Side-chain replacements in a nanobody designed against an SRPBCC family protein

The target was an SRPBCC family protein from Acidobacteriota, and the sequence used may represent only one of its domains. The site combined several strand segments with a glycine-rich loop and a stretch containing a short helix. Nothing was tested at the bench, so all structures and effects on binding are computed predictions.

Target sequence: MSVRDIPRSEWPTALQEFSNDHRAWLATVERIDVVGERHVEAVERPLSAVTPEMEARRVVGIAIQFQADSHSRTVHVNTPTRLRVDQSGGGTARALEIEAANGERTRIRFRAIPLPEALDGIAPGEI

Starting nanobody: QVQLVESGGGLVQAGGSLRLSCAASGRTFSSKNMGWFRQAPGKERESVAAILSTGGSTHYADSVKGRFTISRDNSKNTVYLQMNSLKPEDTAVYYCAAFKIDRRQLLLFFQYWGQGTQVTVSS

This is the structural model for those sequences.
């Protein structure tokens, strides 16, 4: 299991790193309500950034910005209470999940498949 | 910002040849691992061929070795798939993709996809 809670003091740094690692990658953005129903905000659209919205030194919101057709769009998560990253051993994060005070979760995920055997012999430095 | 557009698909008889092209718009084409993937109806998308950014090495699925050749032309921001000796089982939508390999997780992450081009091989 590779899901990790990010301490609140680390949120600005973690969000910056997540944004840098995934800039322009095709992201799917979903909100999951308190009864578990999914509401899709984007299907495989280029991610621009995931940034903290600050009041003084406190994170009061998180903005998810992505390209929707010919314009940018922003999904705002107000009053975030929990930030979780899905990654293993320092590898590339597969998903980011933000829980808000109202109990809804917003998830950003990327398409990934098991490494095909045809590519199994690829040396790490080749990538 | 980056778009991948496949072309060159079509209907061809078994034993025939087709050449697929994948044109990339954007500034970082030469730095990307590129590959061709295919999906037949009702099946999962599978890897076909890859050409890595570092060293330009090429890799193929066993089912296409000796028949398909991947190449790239960085001056034209284009990746090609030459498909020879086509078989009905090669029928699929072919997708071009830029990808990143994460060996720690044994995952391939798709950074960008094309819209796909249909290849149909009749018997």
């Amino acid at each position: 299991m590779s899901v990790r809670d990010i301490p609140r003091s680390e949120w600005p740094t973690a969000l910056q790193e997540f944004s840098n690692d995934h800039r322009a990658w095709l992201a799917t953005v979903e909100r999951i309500d308190v009864v578990g129903e999914r509401h899709v905000e984007a299907v495989e659209r280029p991610l621009s950034a995931v940034t903290p919205e600050m009041e003084a030194r406190r994170v009061v919101g998180i903005a998810i910005q992505f390209q929707a057709d010919s314009h940018s769009r922003t999904v705002h998560v107000n009053t975030p209470t929990r930030l979780r990253v899905d990654q293993s051993g320092g590898g590339t994060a597969r998903a980011l999940e933000i829980e808000a005070a109202n109990g809804e979760r917003t998830r950003i995920r990327f398409r990934a498949i098991p490494l095909p055997e045809a590519l199994d012999g690829i040396a790490p430095g080749e990538i | 910002q980056v778009q991948l557009v496949e072309s060159g698909g079509g209907l061809v008889q078994a034993g025939g040849s087709l050449r697929l092209s994948c044109a990339a718009s954007g500034r970082t084409f030469s730095s990307k691992n590129m590959g061709w993937f295919r999906q037949a109806p009702g099946k999962e998308r599978e890897s076909v061929a890859a050409i890595l950014s570092t060293g330009g090495s090429t890799h193929y699925a066993d089912s296409v070795k000796g028949r398909f050749t991947i190449s790239r032309d960085n001056s034209k921001n284009t990746v090609y798939l030459q498909m020879n000796s086509l078989k009905p089982e090669d029928t699929a939508v072919y997708y071009c993709a830029a990808f990143k390999i994460d060996r720690r997780q044994l995952l391939l992450f798709f950074q960008y996809w094309g819209q796909g081009t249909q290849v149909t091989v009749s018997s």

Residues were numbered sequentially along each chain, not by an antibody scheme. In the starting model, the binder's CDR3 loop made backbone hydrogen bonds with target Arg111, Ile113 and Leu115, much as one strand pairs with another. It also reached the target's glycine-rich loop around Gly89 and a segment around Trp25, while CDR2 lay against target Leu119, Ile122 and Glu126. Each variant was compared with the parent sequence, meaning the best design up to that point. All replacements were in the binder, and in CDR3 unless noted.

The F110L variant was disfavored by the calculation. Binder Phe110 had packed against target Arg111 and Ile113, with a backbone hydrogen bond to Arg111. Leucine kept the Ile113 contact but packed and bonded with target Leu26 instead of Arg111, and binder Trp113 also lost touch with Arg111. The weakened hold on this arginine may explain the penalty.

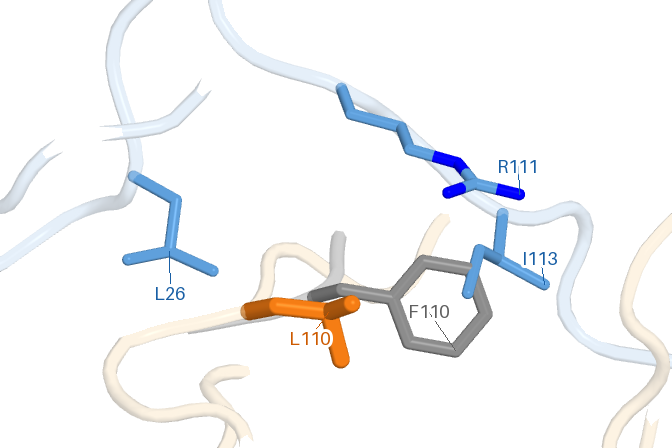
F110L near target Leu26, Arg111 and Ile113, with the old side chain in gray, the new one in orange and target residues in blue. In every panel, a dashed line is a polar contact in that particular model; only those that persist from model to model count as bonds in the text.

F109I was predicted to be strongly deleterious. The binder's phenylalanine had rested among target Trp25, Thr92, Arg94 and Ala112, whereas the isoleucine variant could not be placed reliably on the target. A shorter, branched side chain probably could not bridge these separate segments as the flat ring did.

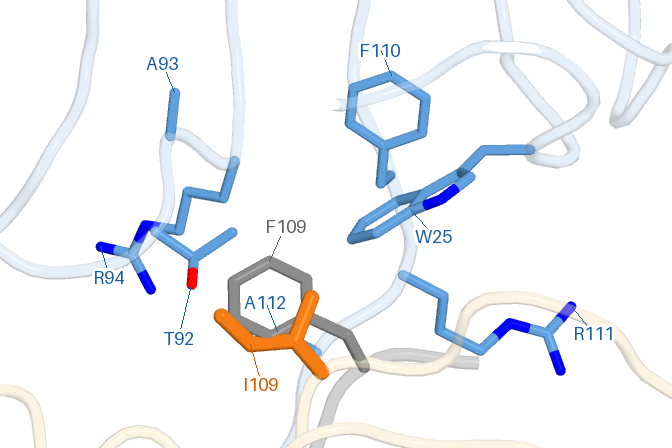
F109I with target Trp25, Thr92, Arg94 and Ala112.

Together, Q105G and Q111L were strongly disfavored, leaving the binding mode uncertain. Binder Gln105 had lain against target Ser88 and Gly91 and hydrogen-bonded to the Thr92 backbone. Binder Gln111 had packed on target Trp25 and paired with the Leu26 backbone. Glycine removed a side chain and leucine removed a polar amide, but their effects could not be separated.

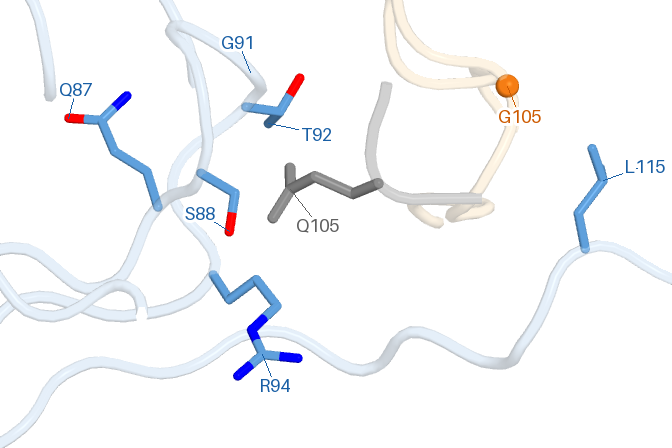
Q105G, overlaid on the earlier design's pose, near target Ser88, Gly91 and Thr92.

The calculation strongly disfavored L108F. Binder Leu108 had touched target Pro116 while its backbone bonded to Ile113, and with phenylalanine no dependable complex emerged. A rigid ring may have fitted poorly beside the paired backbones.

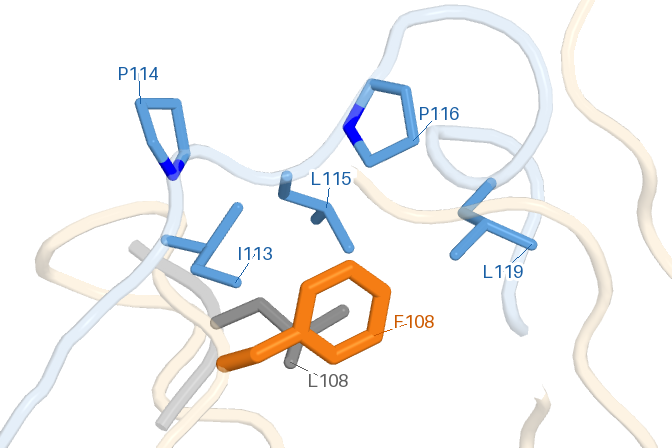
L108F beside target Ile113, Leu115 and Pro116.

For L107F, the predicted effect was strongly deleterious. Binder Leu107 had packed against target Arg94, but the variant had no well-defined position on the target. Although aromatic rings often stack on arginine, the space here may have suited the smaller leucine better.

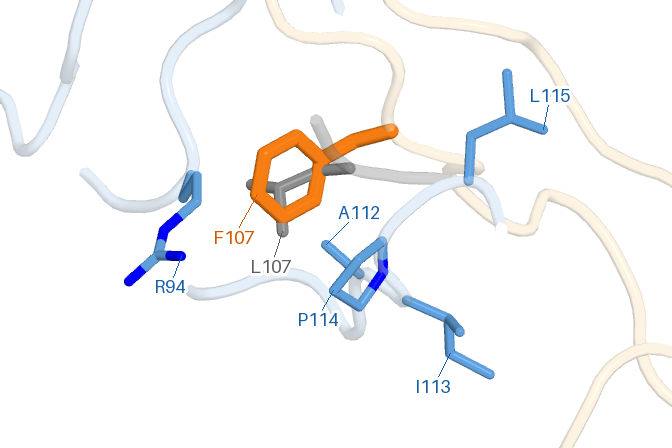
L107F near target Arg94 and Ala112.

Y112K was strongly disfavored by the calculation. Binder Tyr112 had contacted target Ala24, and the lysine variant gave no trustworthy pose. A positive charge may have been unwelcome against this nonpolar residue, which directly follows target Arg23.

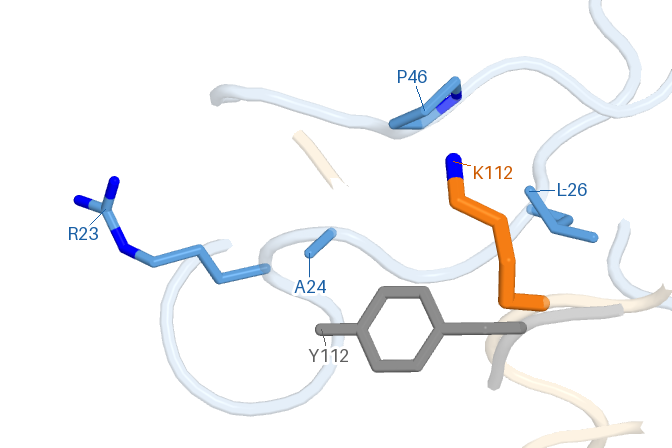
Y112K with target Arg23, Ala24 and Leu26.

The single replacement Q105A was predicted to be deleterious. Alanine only grazed target Ser88 and Gly89, losing the glutamine's packing on Gly91 and its hydrogen bond to Thr92. Binder Leu107 also left target Arg94. A methyl group was presumably too short to reach into the loop, and it could offer no polar partner to the backbone there.

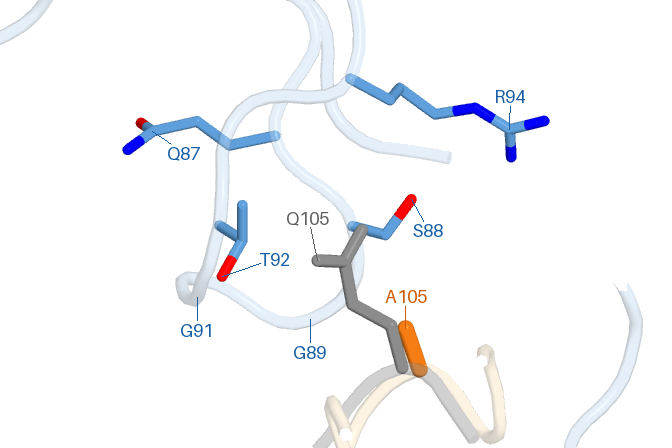
Q105A beside target Ser88, Gly89, Gly91 and Thr92.

At the same position, Q105H was strongly disfavored, and no reliable pose was obtained. Histidine can form hydrogen bonds, but its ring lacks the reach and flexibility of glutamine. Taken with the alanine result, this suggested that the target loop around Ser88 and Thr92 called for a particular geometry as well as polarity.

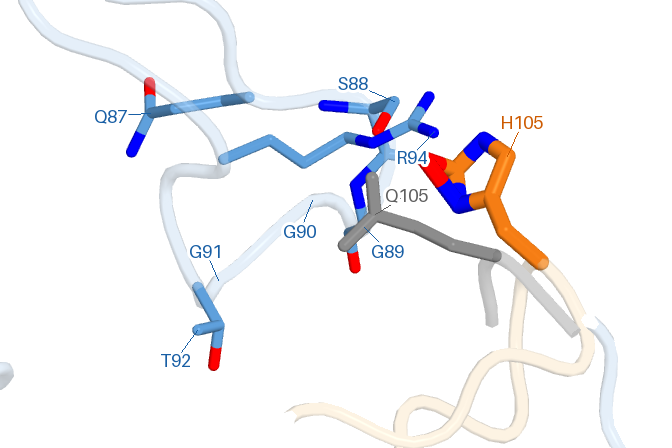
Q105H near target Ser88, Gly91 and Thr92.

The combination of K100A and I101W was predicted to be strongly deleterious. Binder Lys100 had lain against target Trp25, and binder Ile101 against target Leu115, Ile122 and Ile127. The variant could not be positioned with confidence. Lost packing from the lysine, crowding by the tryptophan, or both could have been responsible.

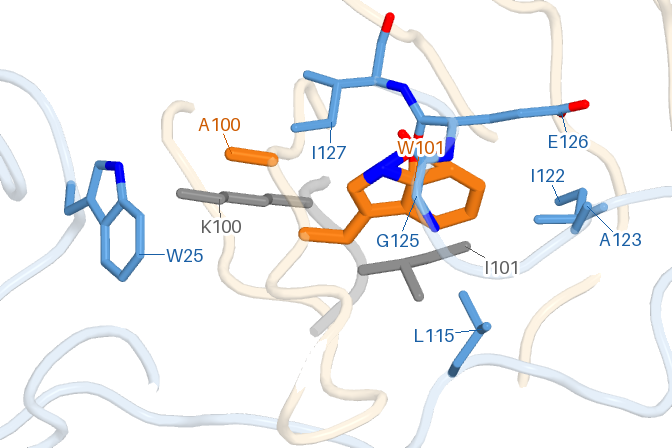
K100A and I101W with target Trp25, Leu115, Ile122 and Ile127.

L106Q was favored by the calculation and entered the parent sequence. Both the old and new residues bonded to target Leu115 through the backbone, and binder Leu108 gained packing on target Ile113. Since the leucine side chain at 106 had made no steady contact, a polar amide may have suited the position better, although the contacts did not establish this.

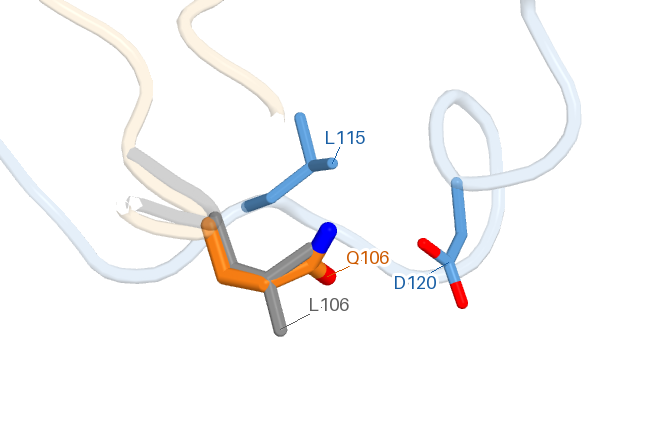
L106Q near target Leu115 and Asp120.

On this background, F99L was predicted to be beneficial and was carried forward. Binder Phe99 had packed on target Leu119, whereas leucine made no lasting contact with the target. Elsewhere, binder Gln105 gained a hydrogen bond to the target Ser88 backbone and binder Leu108 reached target Leu115. Some contacts were lost, including binder Ser47 with target Pro116 and binder Leu52 with target Ile122. The benefit was probably indirect, with the smaller side chain letting CDR3 settle differently.

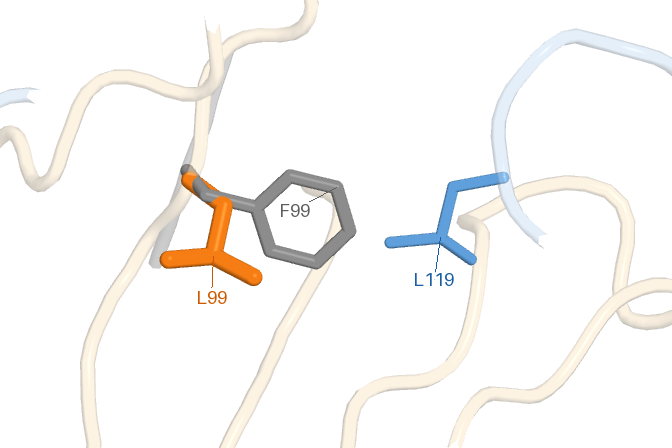
F99L beside target Leu119.

The calculation favored F110I together with Y112T, and both joined the parent sequence. Unlike the earlier leucine, binder Ile110 preserved the backbone bond to target Arg111 and the packing on Arg111 and Ile113, while adding Ala112. Binder Thr112 packed on target Leu26, as the tyrosine had in the latest parent. In the binder framework, Phe37 reached target Ile113, Trp113 gained a hydrogen bond to target Glu44, and Arg45 no longer lay close to the like-charged target Arg111. Isoleucine and threonine are beta-branched and suit an extended backbone, which may have helped, but neither was tested alone.

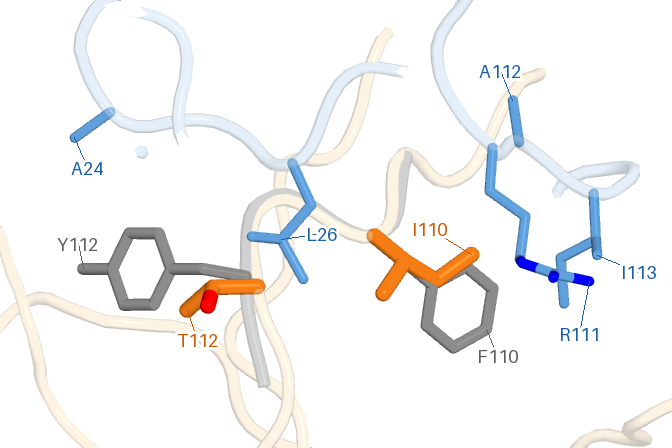
F110I and Y112T with target Leu26, Arg111, Ala112 and Ile113.

L108W was predicted to be deleterious. Like the binder's leucine, tryptophan packed on target Ile113, Leu115 and Pro116 and bonded to the Ile113 backbone, so its extra bulk brought no new partner. Binder Arg103 lost a hydrogen bond to the target Leu119 backbone, perhaps reflecting a small displacement of the loop.

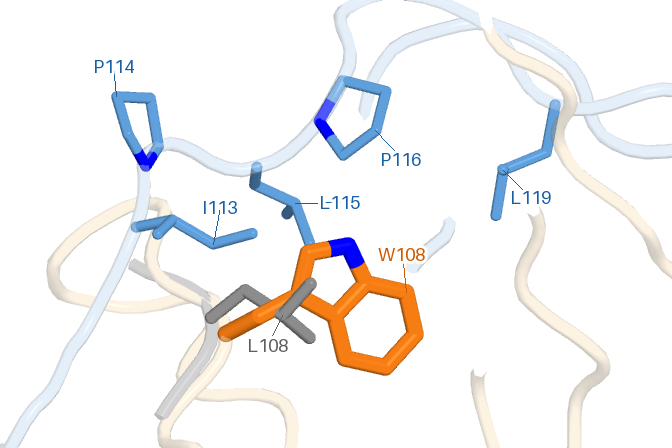
L108W against target Ile113, Leu115 and Pro116.

Combining L52H in CDR2 with L108F produced a variant that was strongly disfavored. Binder Leu52 had packed on target Leu119, which the more polar histidine scarcely reached. Binder Phe108 kept the leucine's contacts and extended to Leu119 itself. Binder Arg103 lost its bond to the Leu119 backbone and formed a salt bridge with target Asp120. This variant alone could not apportion the penalty between the replacements.

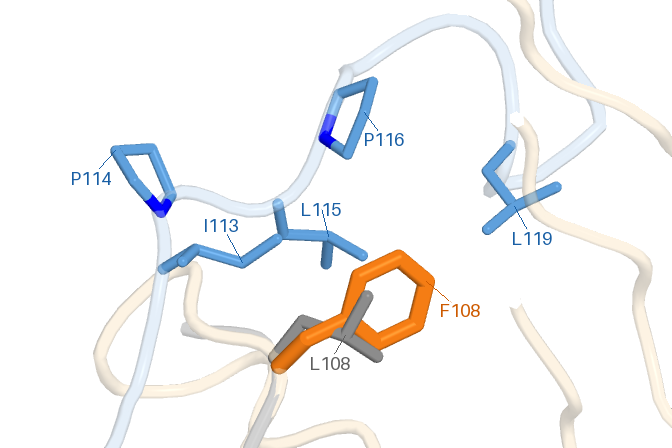
L108F from the double variant, near target Ile113, Leu115, Pro116 and Leu119.

F109Y was predicted to be strongly deleterious. Binder Tyr109 still packed on target Trp25, Thr92, Arg94 and Ala112, losing Ala93 but adding a hydrogen bond to the Thr92 backbone. So modest a change in contacts did not account for the large penalty. The hydroxyl may have been costly to bury in a space already well fitted by phenylalanine.

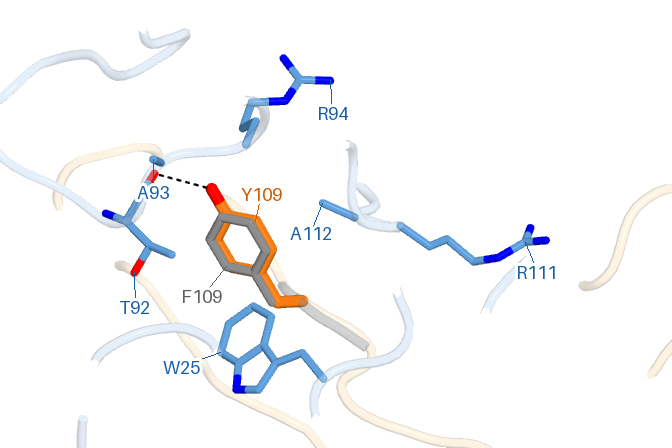
F109Y among target Trp25, Thr92, Ala93, Arg94 and Ala112.

Introduced alone into the current parent sequence, L108F was strongly disfavored by the calculation. The ring retained the leucine's contacts with target Ile113, Leu115 and Pro116 and added Leu119, so lost contacts did not explain the result. L108F was thus enough for a large penalty without L52H. Because the bigger tryptophan had cost less, shape probably mattered more here than size alone.

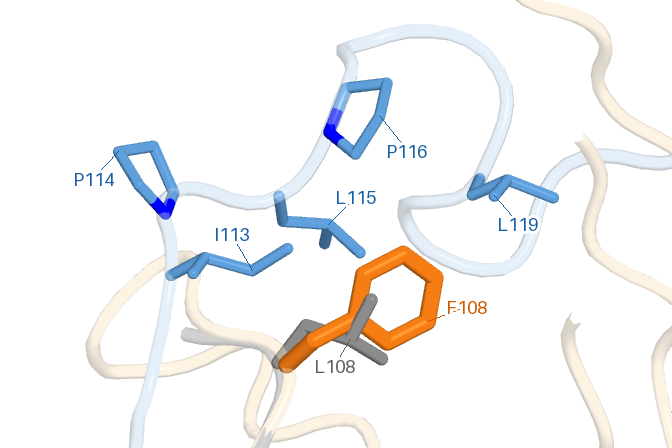
L108F with target Ile113, Leu115, Pro116 and Leu119.

The best design overall carried F99L, L106Q, F110I and Y112T. It was strongly favored over the starting nanobody, and its interface was modelled with confidence.

Final nanobody: QVQLVESGGGLVQAGGSLRLSCAASGRTFSSKNMGWFRQAPGKERESVAAILSTGGSTHYADSVKGRFTISRDNSKNTVYLQMNSLKPEDTAVYYCAALKIDRRQQLLFIQTWGQGTQVTVSS

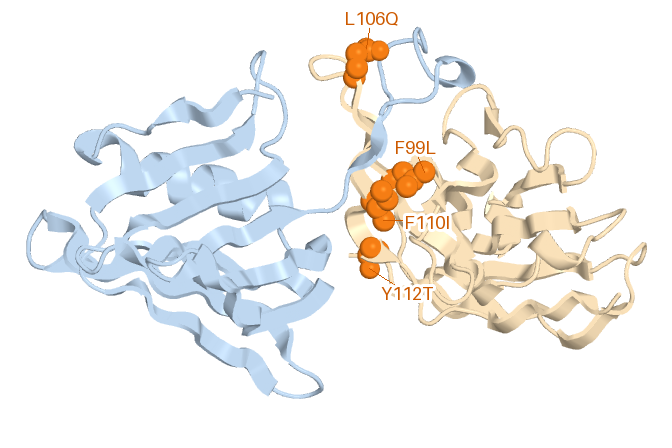
The whole final complex, with the target in pale blue, the binder in pale orange and side chains that differ from the start as orange spheres.

For this target, the predictions favored an extended CDR3 whose backbone at positions 106, 108 and 110 paired with target Leu115, Ile113 and Arg111. The preferred binder side chains were phenylalanine at 109, between target Trp25 and Ala112; leucine at 108, against target Ile113, Leu115 and Pro116; leucine at 107, against target Arg94; and glutamine at 105, bonding to the backbone of the glycine-rich loop. Glutamine at 106 and leucine at 99 were favored without any direct side-chain contact, while isoleucine at 110 and threonine at 112 were supported only as a pair.

The predictions argued against phenylalanine at binder position 107, either aromatic residue tried at 108, isoleucine or tyrosine at 109, alanine or histidine at 105, leucine at 110 and lysine at 112. Binder Leu52, Lys100, Ile101 and Gln111 were replaced only in disfavored pairs, so keeping them was the cautious choice. Overall, the calculation preferred side chains that fitted closely around the paired backbones, and added contacts alone did not make a variant better.